# Reshaping a minibinder for shikimate kinase

The target is shikimate kinase from *Limosilactobacillus fermentum*, an enzyme in the pathway to aromatic amino acids. The site lies near its C-terminus, where a strand runs beside a helix.

Target sequence: MNLILVGFMGSGKTTVSTLLGEALQQPVYDLDDEVEKAACKPIPQIFADDGEASFRDLEHSALKEVVKRRQGILATGGGTPVAERNQRLLEHAQAPVILLTASPAETARRLGDGEGRPLASKLTPAELADLQDARRPAYDRCADLTIRTDKLSPTAVAKLIIAFLRIHQDQSA

Starting binder, two helices joined by a loop: QDKEKELEEIFEKFEKEFLEFIEELVKEFDEDGDEDALEELIKSFSKYFKRKKKQLIKEFEKKKKQ

Structure prediction before any mutation:
Amino acid sequence: MNLILVGFMGSGKTTVSTLLGEALQQPVYDLDDEVEKAACKPIPQIFADDGEASFRDLEHSALKEVVKRRQGILATGGGTPVAERNQRLLEHAQAPVILLTASPAETARRLGDGEGRPLASKLTPAELADLQDARRPAYDRCADLTIRTDKLSPTAVAKLIIAFLRIHQDQSA
Amino acid sequence: QDKEKELEEIFEKFEKEFLEFIEELVKEFDEDGDEDALEELIKSFSKYFKRKKKQLIKEFEKKKKQ
């Protein structure tokens, strides 16, 4: 794996990972898609049929497999770094882990205005902010670099990440 | 002797790339002044840089004893 993106919903992980895949000519993996492939059904159906614990086991197994892949850009789910077993996988991964953040106000704007309907569409803006704050320590523990995206275009974020990757790759040689 | 020169060359390249990253940072942040975002990014990058420099020194010392 060349790079791992972590961050809350609305932080731009999907858009930035797509831009990076194009710029670096690397495959793009979404961890939620990998879980759905492994379960042969969508995540809401996994919760309904098998429960949250089964989803978290599938998520851990998918993460463990995906981080071992030789090439690609991995976008994780917003809750992926919360579990300690997943944090250990991210900390020991060869790939750098980059945290994309956005302020609570920008997160609410993106989720309401064009990021699509959030998975947690039943949460108020205040509840979203609380969840984002509760998850921040888990993100900070696994991240090698933190980029706040509030006033940066997705292209600017991708450029910064590419510059960082050059430094990381030279050190790994 | 050659190992010390090799390590010094690695550090010089590492520092040059650090400065190039800082230049790219300044270009992307200068227009509207999100000072908090810039400070957070510099802080995380500086922490990463220090950690990797320490790691390189340890790896060099291990190879020297082999």
């Amino acid at each position: 794996m060349n790079l791992i993106l972590v961050g809350f919903m609305g932080s731009g992980k999907t858009t930035v990972s797509t831009l990076l895949g194009e710029a670096l000519q690397q495959p793009v993996y979404d961890l939620d898609d990998e879980v759905e492939k492994a379960a042969c059904k969508p995540i809401p159906q996994i919760f309904a049929d098998d429960g949250e614990a089964s989803f978290r086991d599938l998520e851990h197994s998918a993460l463990k497999e995906v981080v071992k892949r030789r090439q690609g850009i991995l976008a994780t789910g917003g809750g992926t770094p919360v579990a300690e077993r997943n944090q250990r996988l991210l900390e020991h991964a060869q790939a750098p882990v980059i945290l994309l953040t956005a302020s609570p106000a920008e997160t609410a704007r993106r989720l309401g205005d064009g990021e699509g309907r959030p998975l947690a569409s039943k949460l108020t803006p205040a509840e979203l902010a609380d969840l984002q704050d509760a998850r921040r320590p888990a993100y900070d523990r696994c991240a090698d670099l933190t980029i706040r995206t509030d006033k940066l275009s997705p292209t600017a974020v991708a450029k910064l990440i590419i510059a960082f990757l050059r430094i990381h790759q030279d050190q790994s040689a | 002797q050659d190992k010390e020169k090799e390590l010094e060359e690695i550090f010089e390249k590492f520092e040059k790339e650090f400065l190039e990253f800082i230049e790219e940072l300044v270009k992307e942040f200068d227009e509207d002044g999100d000072e908090d975002a810039l400070e957070e990014l510099i802080k995380s990058f500086s922490k990463y840089f220090k950690r990797k420099k320490k790691q390189l020194i340890k790896e060099f010392e291990k190879k020297k004893k082999q």

The target's strand supplies Leu145 and Thr146, and its helix supplies Leu160, Ala163, Phe164 and Ile167. Charged residues, including Asp144, Arg148 and Lys159, border this hydrophobic surface.

All structures here are computed, so every effect on binding is a prediction, not a measurement. Each variant is built on and compared with the best design so far, the incumbent. Mutations are always in the binder, and residues numbered above 66 belong to the target.

## Tyr48Asp

Tyr48, in the binder's second helix, rests against target Asp144 and Phe164 and hydrogen-bonds to His168. What does aspartate here do to binding?

It severely impairs predicted binding, leaving no reliable placement on the target. Losing the ring while bringing negative charge near Asp144 is the likely cause.

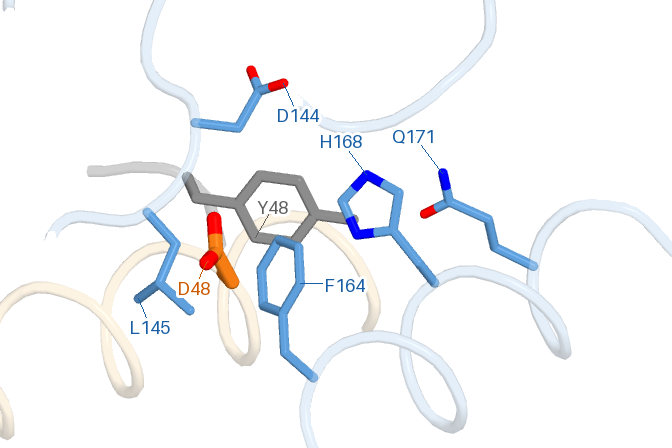
Tyr48Asp near target Asp144, Phe164 and His168, with the old side chain gray, the new one orange and target residues blue. The close-ups each come from a single predicted structure, whose polar contacts are dashed; the discussion ignores those that don't recur across predictions.

## Phe21Tyr, Asp34Glu and Ser44Asn

Phe21, in the first helix, contacts target Ala163, Phe164 and Ile167. Loop residue Asp34 pairs with Arg148, and Ser44 hydrogen-bonds to the backbone of Thr146. How would these mutations change engagement?

Modelled engagement weakens drastically, and the complex becomes uncertain. A buried hydroxyl at 21 or crowding at 44 could be responsible, but the effects cannot be separated.

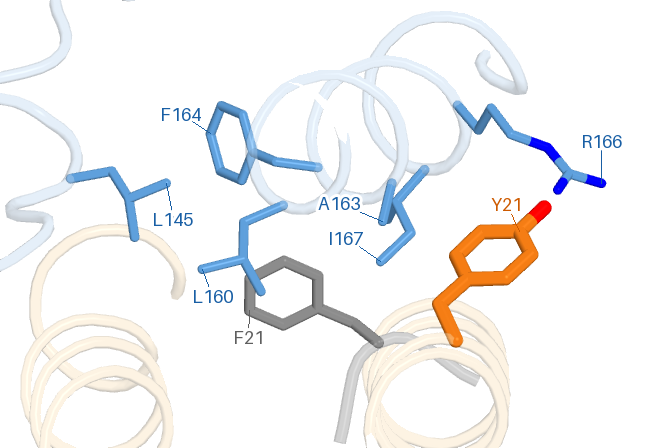
Phe21Tyr among target Leu145, Ala163, Phe164 and Ile167.

## Glu24Asp

Glu24, in the first helix, only grazes target Lys159 and Leu160. What consequence does shortening it have?

Essentially none is predicted. Aspartate brushes Leu160 and Ala163, and probably had little to lose.

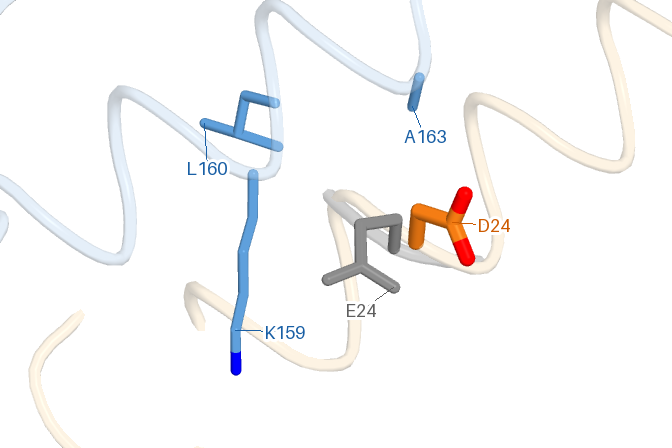
Glu24Asp beside target Lys159, Leu160 and Ala163.

## Glu24His, Phe29Val and Tyr48Arg

Besides peripheral Glu24, this variant changes Phe29, which leans on target Leu152, and Tyr48, over Phe164. Is it expected to enhance or reduce affinity?

It is expected to reduce affinity sharply, and no dependable binding arrangement emerges. Removing aromatic rings at both 29 and 48 is a plausible cause, though neither is isolated.

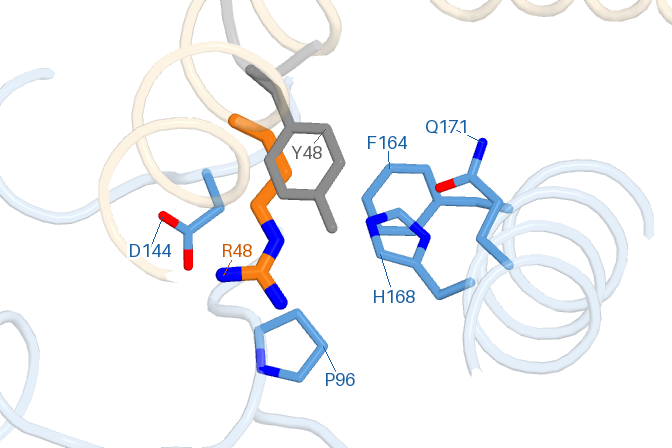
Tyr48Arg near target Asp144, Phe164 and His168.

## Glu17Asp

Glu17, in the first helix, touches target Ile167 and sits near the like-charged Asp170. Is the effect of aspartate positive, negative or null?

The predicted effect is positive, and this variant becomes the incumbent. Asp17 keeps the same neighbours, Asp170 included. Elsewhere, Glu24 settles against Lys159 and Ala163, while Leu25 loosens from Leu160 and Glu28 loses its salt bridge to Lys159. These shifts offer no clear explanation.

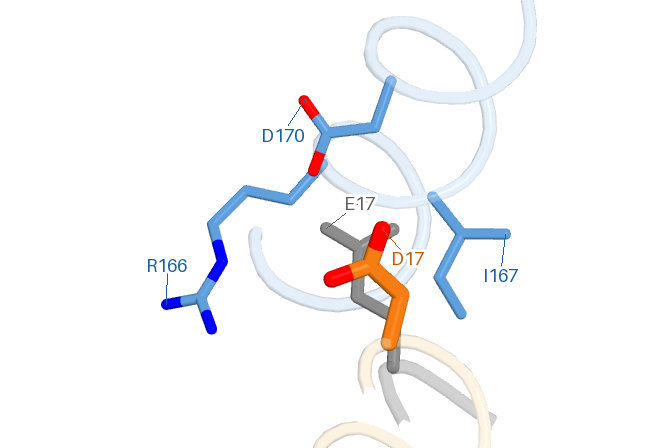
Glu17Asp beside target Arg166, Ile167 and Asp170.

## Asp34Gly

In the incumbent, Asp34 lies against target Lys151. What does removing its side chain do?

It impairs predicted binding. Glycine scarcely reaches Lys151, and Phe21 slips from Phe164 and Ile167 toward Leu160. A floppier loop, missing an acid beside a basic patch, may position the helices less well.

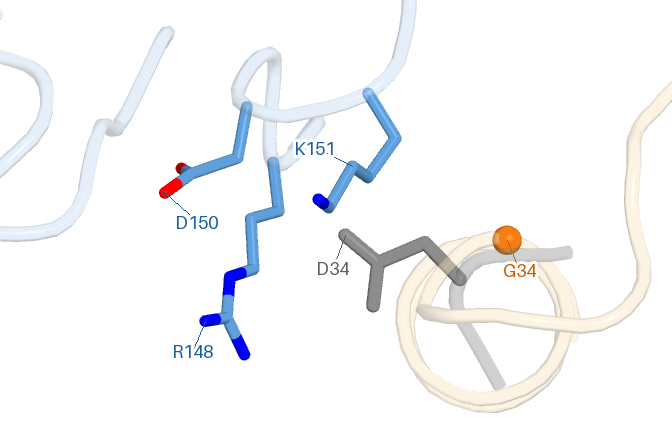
Asp34Gly near target Arg148, Asp150 and Lys151.

## Phe60Tyr

Phe60, late in the second helix, has no lasting target contact. How would tyrosine change engagement?

Computed engagement stays about the same. The added hydroxyl is also away from the interface.

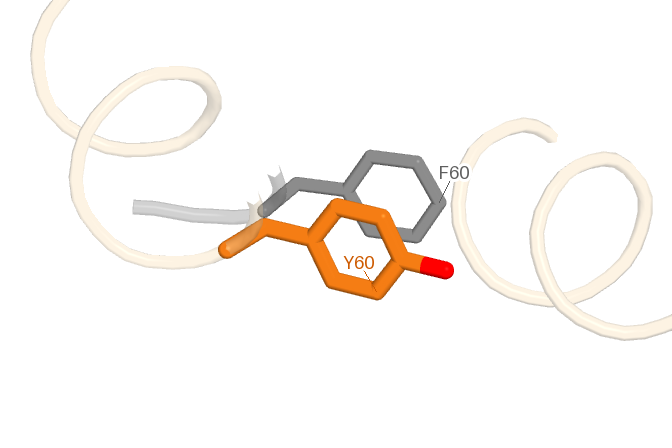
Phe60Tyr, with no target residue close enough to draw.

## Glu24Phe

Glu24 now lies against target Lys159, Leu160 and Ala163. What consequence does an aromatic ring have here?

Hardly any is predicted. Phenylalanine touches the same residues, and Glu28 regains its salt bridge but leaves Ala156. This position seems tolerant of quite different chemistry.

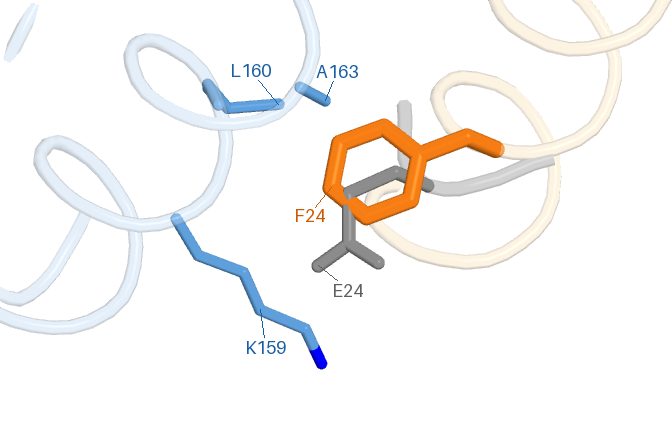
Glu24Phe against target Lys159, Leu160 and Ala163.

## Leu25Ile

Leu25, in the first helix, makes only glancing contact with target Leu160. Is isoleucine expected to enhance or reduce affinity?

It is expected to enhance it, and Ile25 joins the incumbent. Its contact with Leu160 is just as faint, so the interface does not explain the gain. Packing within the binder might.

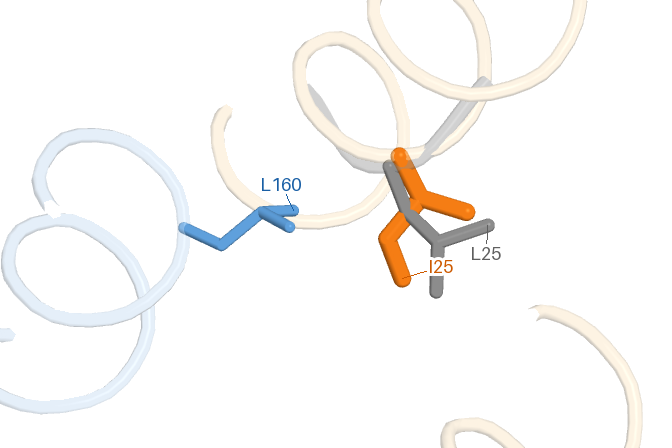
Leu25Ile near target Leu160.

## Phe14Leu and Phe45Tyr

Phe14, in the first helix, touches target Ile167. Phe45, in the second, covers Leu145, Phe164 and Ile167. Is the joint effect positive, negative or null?

It is predicted to be positive, and both mutations are kept. Leu14 withdraws from the target, while Glu20 picks up Ile167. Tyr45 stays on Leu145 and Phe164 and hydrogen-bonds to His168. Giving the hydroxyl a partner while preserving ring packing may help, although Leu14 could also contribute.

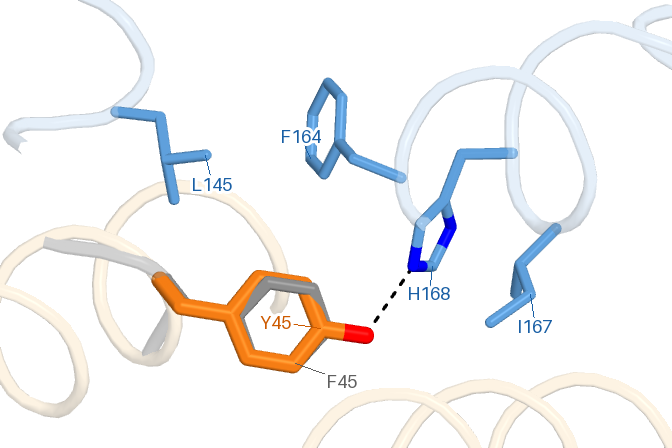
Phe45Tyr among target Leu145, Phe164, Ile167 and His168.

## Lys13Gln

Lys13, in the first helix, has no consistent target partner in the incumbent. What does neutralizing it do?

It leaves predicted binding about unchanged. Glutamine finds no partner either.

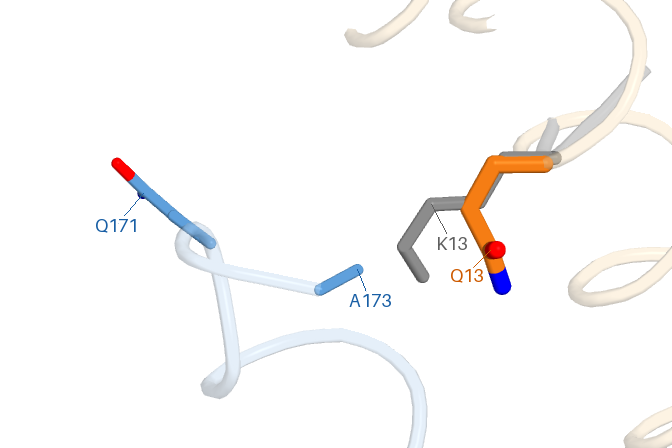
Lys13Gln near target Gln171 and Ala173.

## Glu28Asp

Glu28, late in the first helix, lies across target Ala156, Lys159 and Leu160. How would a shorter acid change engagement?

It greatly weakens modelled engagement. Asp28 reaches only Leu160, and the salt bridge between Asp34 and Arg148 is lost. Since the charge is unchanged, glutamate's extra reach probably matters.

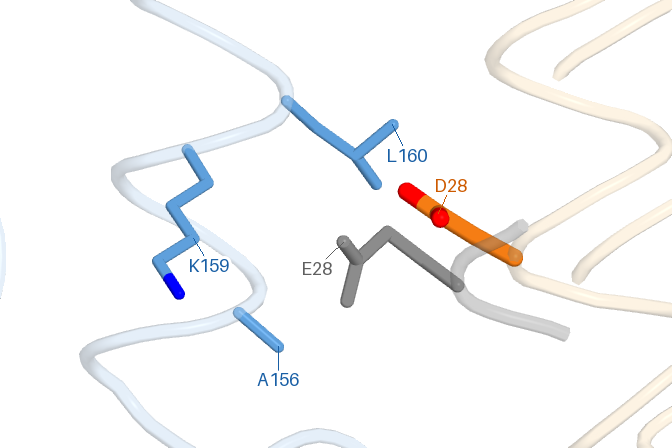
Glu28Asp beside target Ala156, Lys159 and Leu160.

## Glu20Asp

Glu20, in the first helix, rests on target Ile167. What consequence does the same shortening have here?

Predicted binding is much the same. Aspartate still reaches Ile167, so length appears less important at this position.

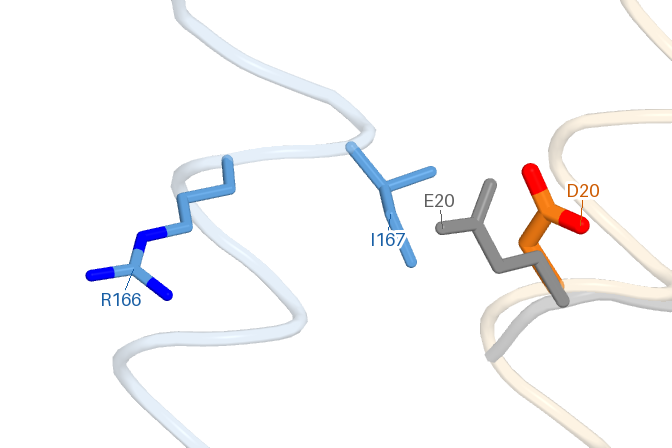
Glu20Asp near target Arg166 and Ile167.

## Arg51His

Arg51, in the second helix, forms a salt bridge with target Asp144. Is histidine expected to enhance or reduce affinity?

It is expected to do neither, even though the bridge disappears. Ion pairs at an interface's edge compete with water, and this one may contribute little.

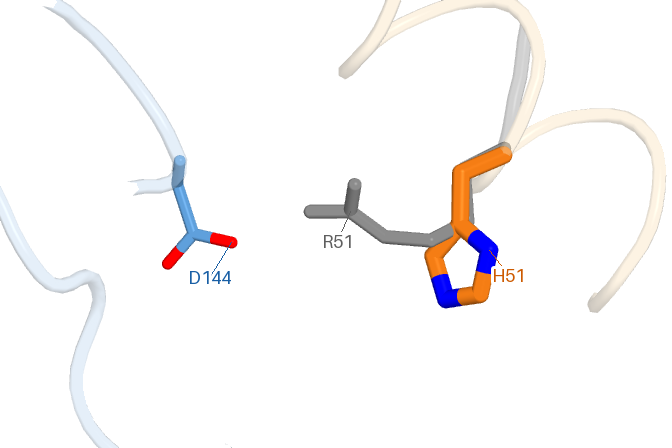
Arg51His near target Asp144.

## Phe21Tyr, Ile25Phe and Ala37Trp

Phe21 nestles among target Leu145, Ala163, Phe164 and Ile167. Ile25 skims Leu160, and Ala37, in the second helix, touches Arg148. Is enlarging all three positive, negative or null?

The predicted effect is negative. The binder shifts: Tyr21 leaves Leu145, Phe164 and Ile167 and hydrogen-bonds to the backbone of Lys159, while Phe25 and Trp37 meet Leu152. The combined bulk probably forces a poorer fit despite these new contacts.

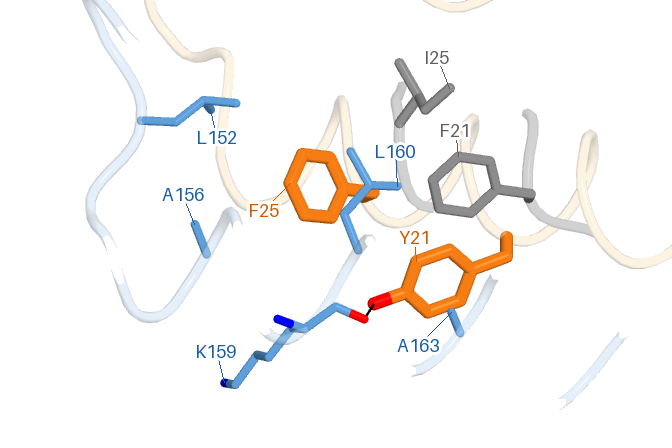
Phe21Tyr and Ile25Phe near target Leu152, Lys159, Leu160 and Ala163, with the old binder laid onto the new pose.

## Phe29Tyr, Asp32Val and Tyr48Phe

Phe29 contacts target Leu152, loop residue Asp32 has no steady partner, and Tyr48 lies against Asp144, Phe164 and His168. What do these mutations do to binding?

They enhance predicted binding, and all enter the incumbent. Both rings keep their neighbours, Val32 gains Lys151 and Leu152, and Glu40 replaces Asp34 as the salt-bridge partner of Arg148. Valine's hydrophobic contact is a plausible contributor, but it is not tested alone. Position 48 apparently can spare its hydroxyl, at least with Tyr45 present.

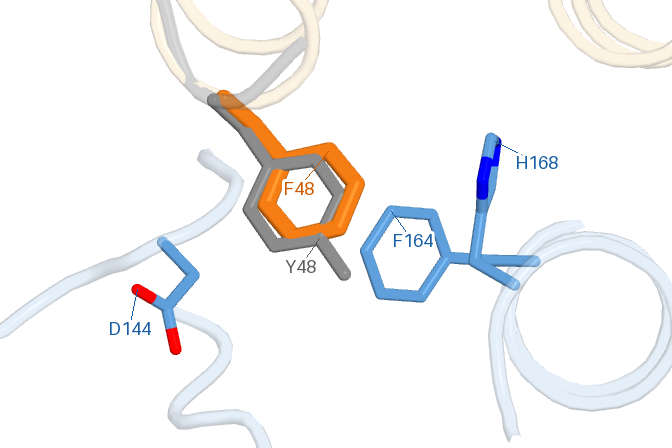
Tyr48Phe against target Asp144, Phe164 and His168.

## Ile10Ala

Ile10, early in the first helix, makes no sustained target contact. How would alanine change engagement?

Modelled engagement is about unchanged, so Ile10 stays. Phe21 gains contact with Leu160, but alanine itself remains off the interface.

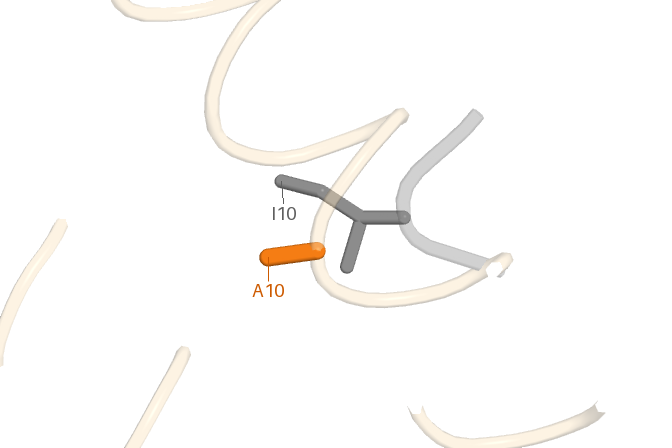
Ile10Ala, with no target residue close enough to draw.

## What this target wants

The best design carries Phe14Leu, Glu17Asp, Leu25Ile, Phe29Tyr, Asp32Val, Phe45Tyr and Tyr48Phe. It is predicted to bind far better than the start, with a confidently modelled interface.

Final binder: QDKEKELEEIFEKLEKDFLEFIEEIVKEYDEVGDEDALEELIKSYSKFFKRKKKQLIKEFEKKKKQ

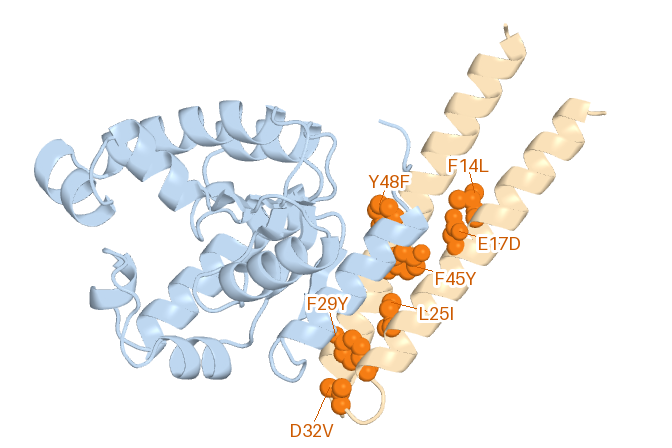
The final complex, with the target pale blue, the binder pale orange and side chains that differ from the start as orange spheres.

The predictions favor aromatic binder residues at 21, 45 and 48 around target Phe164, with Tyr45 offering a hydrogen bond to His168. Along the target's strand, the best design keeps Leu41 on Leu145, a small Ser44 bonded to the Thr146 backbone, and Glu40 paired with Arg136 and Arg148. Tyr29 and Val32 cover target Leu152, though their benefit is seen only as part of a group.

The predictions also favor full-length glutamate at 28, aspartate over glycine at 34 and, for less evident reasons, Asp17 and Ile25. Positions 10, 13, 20, 24, 51 and 60 tolerate the single changes tried. The changes to avoid, by these predictions, are replacing the ring at 48 with a charge, shortening Glu28, stripping the side chain from 34, and adding bulk at 21, 25 and 37 together.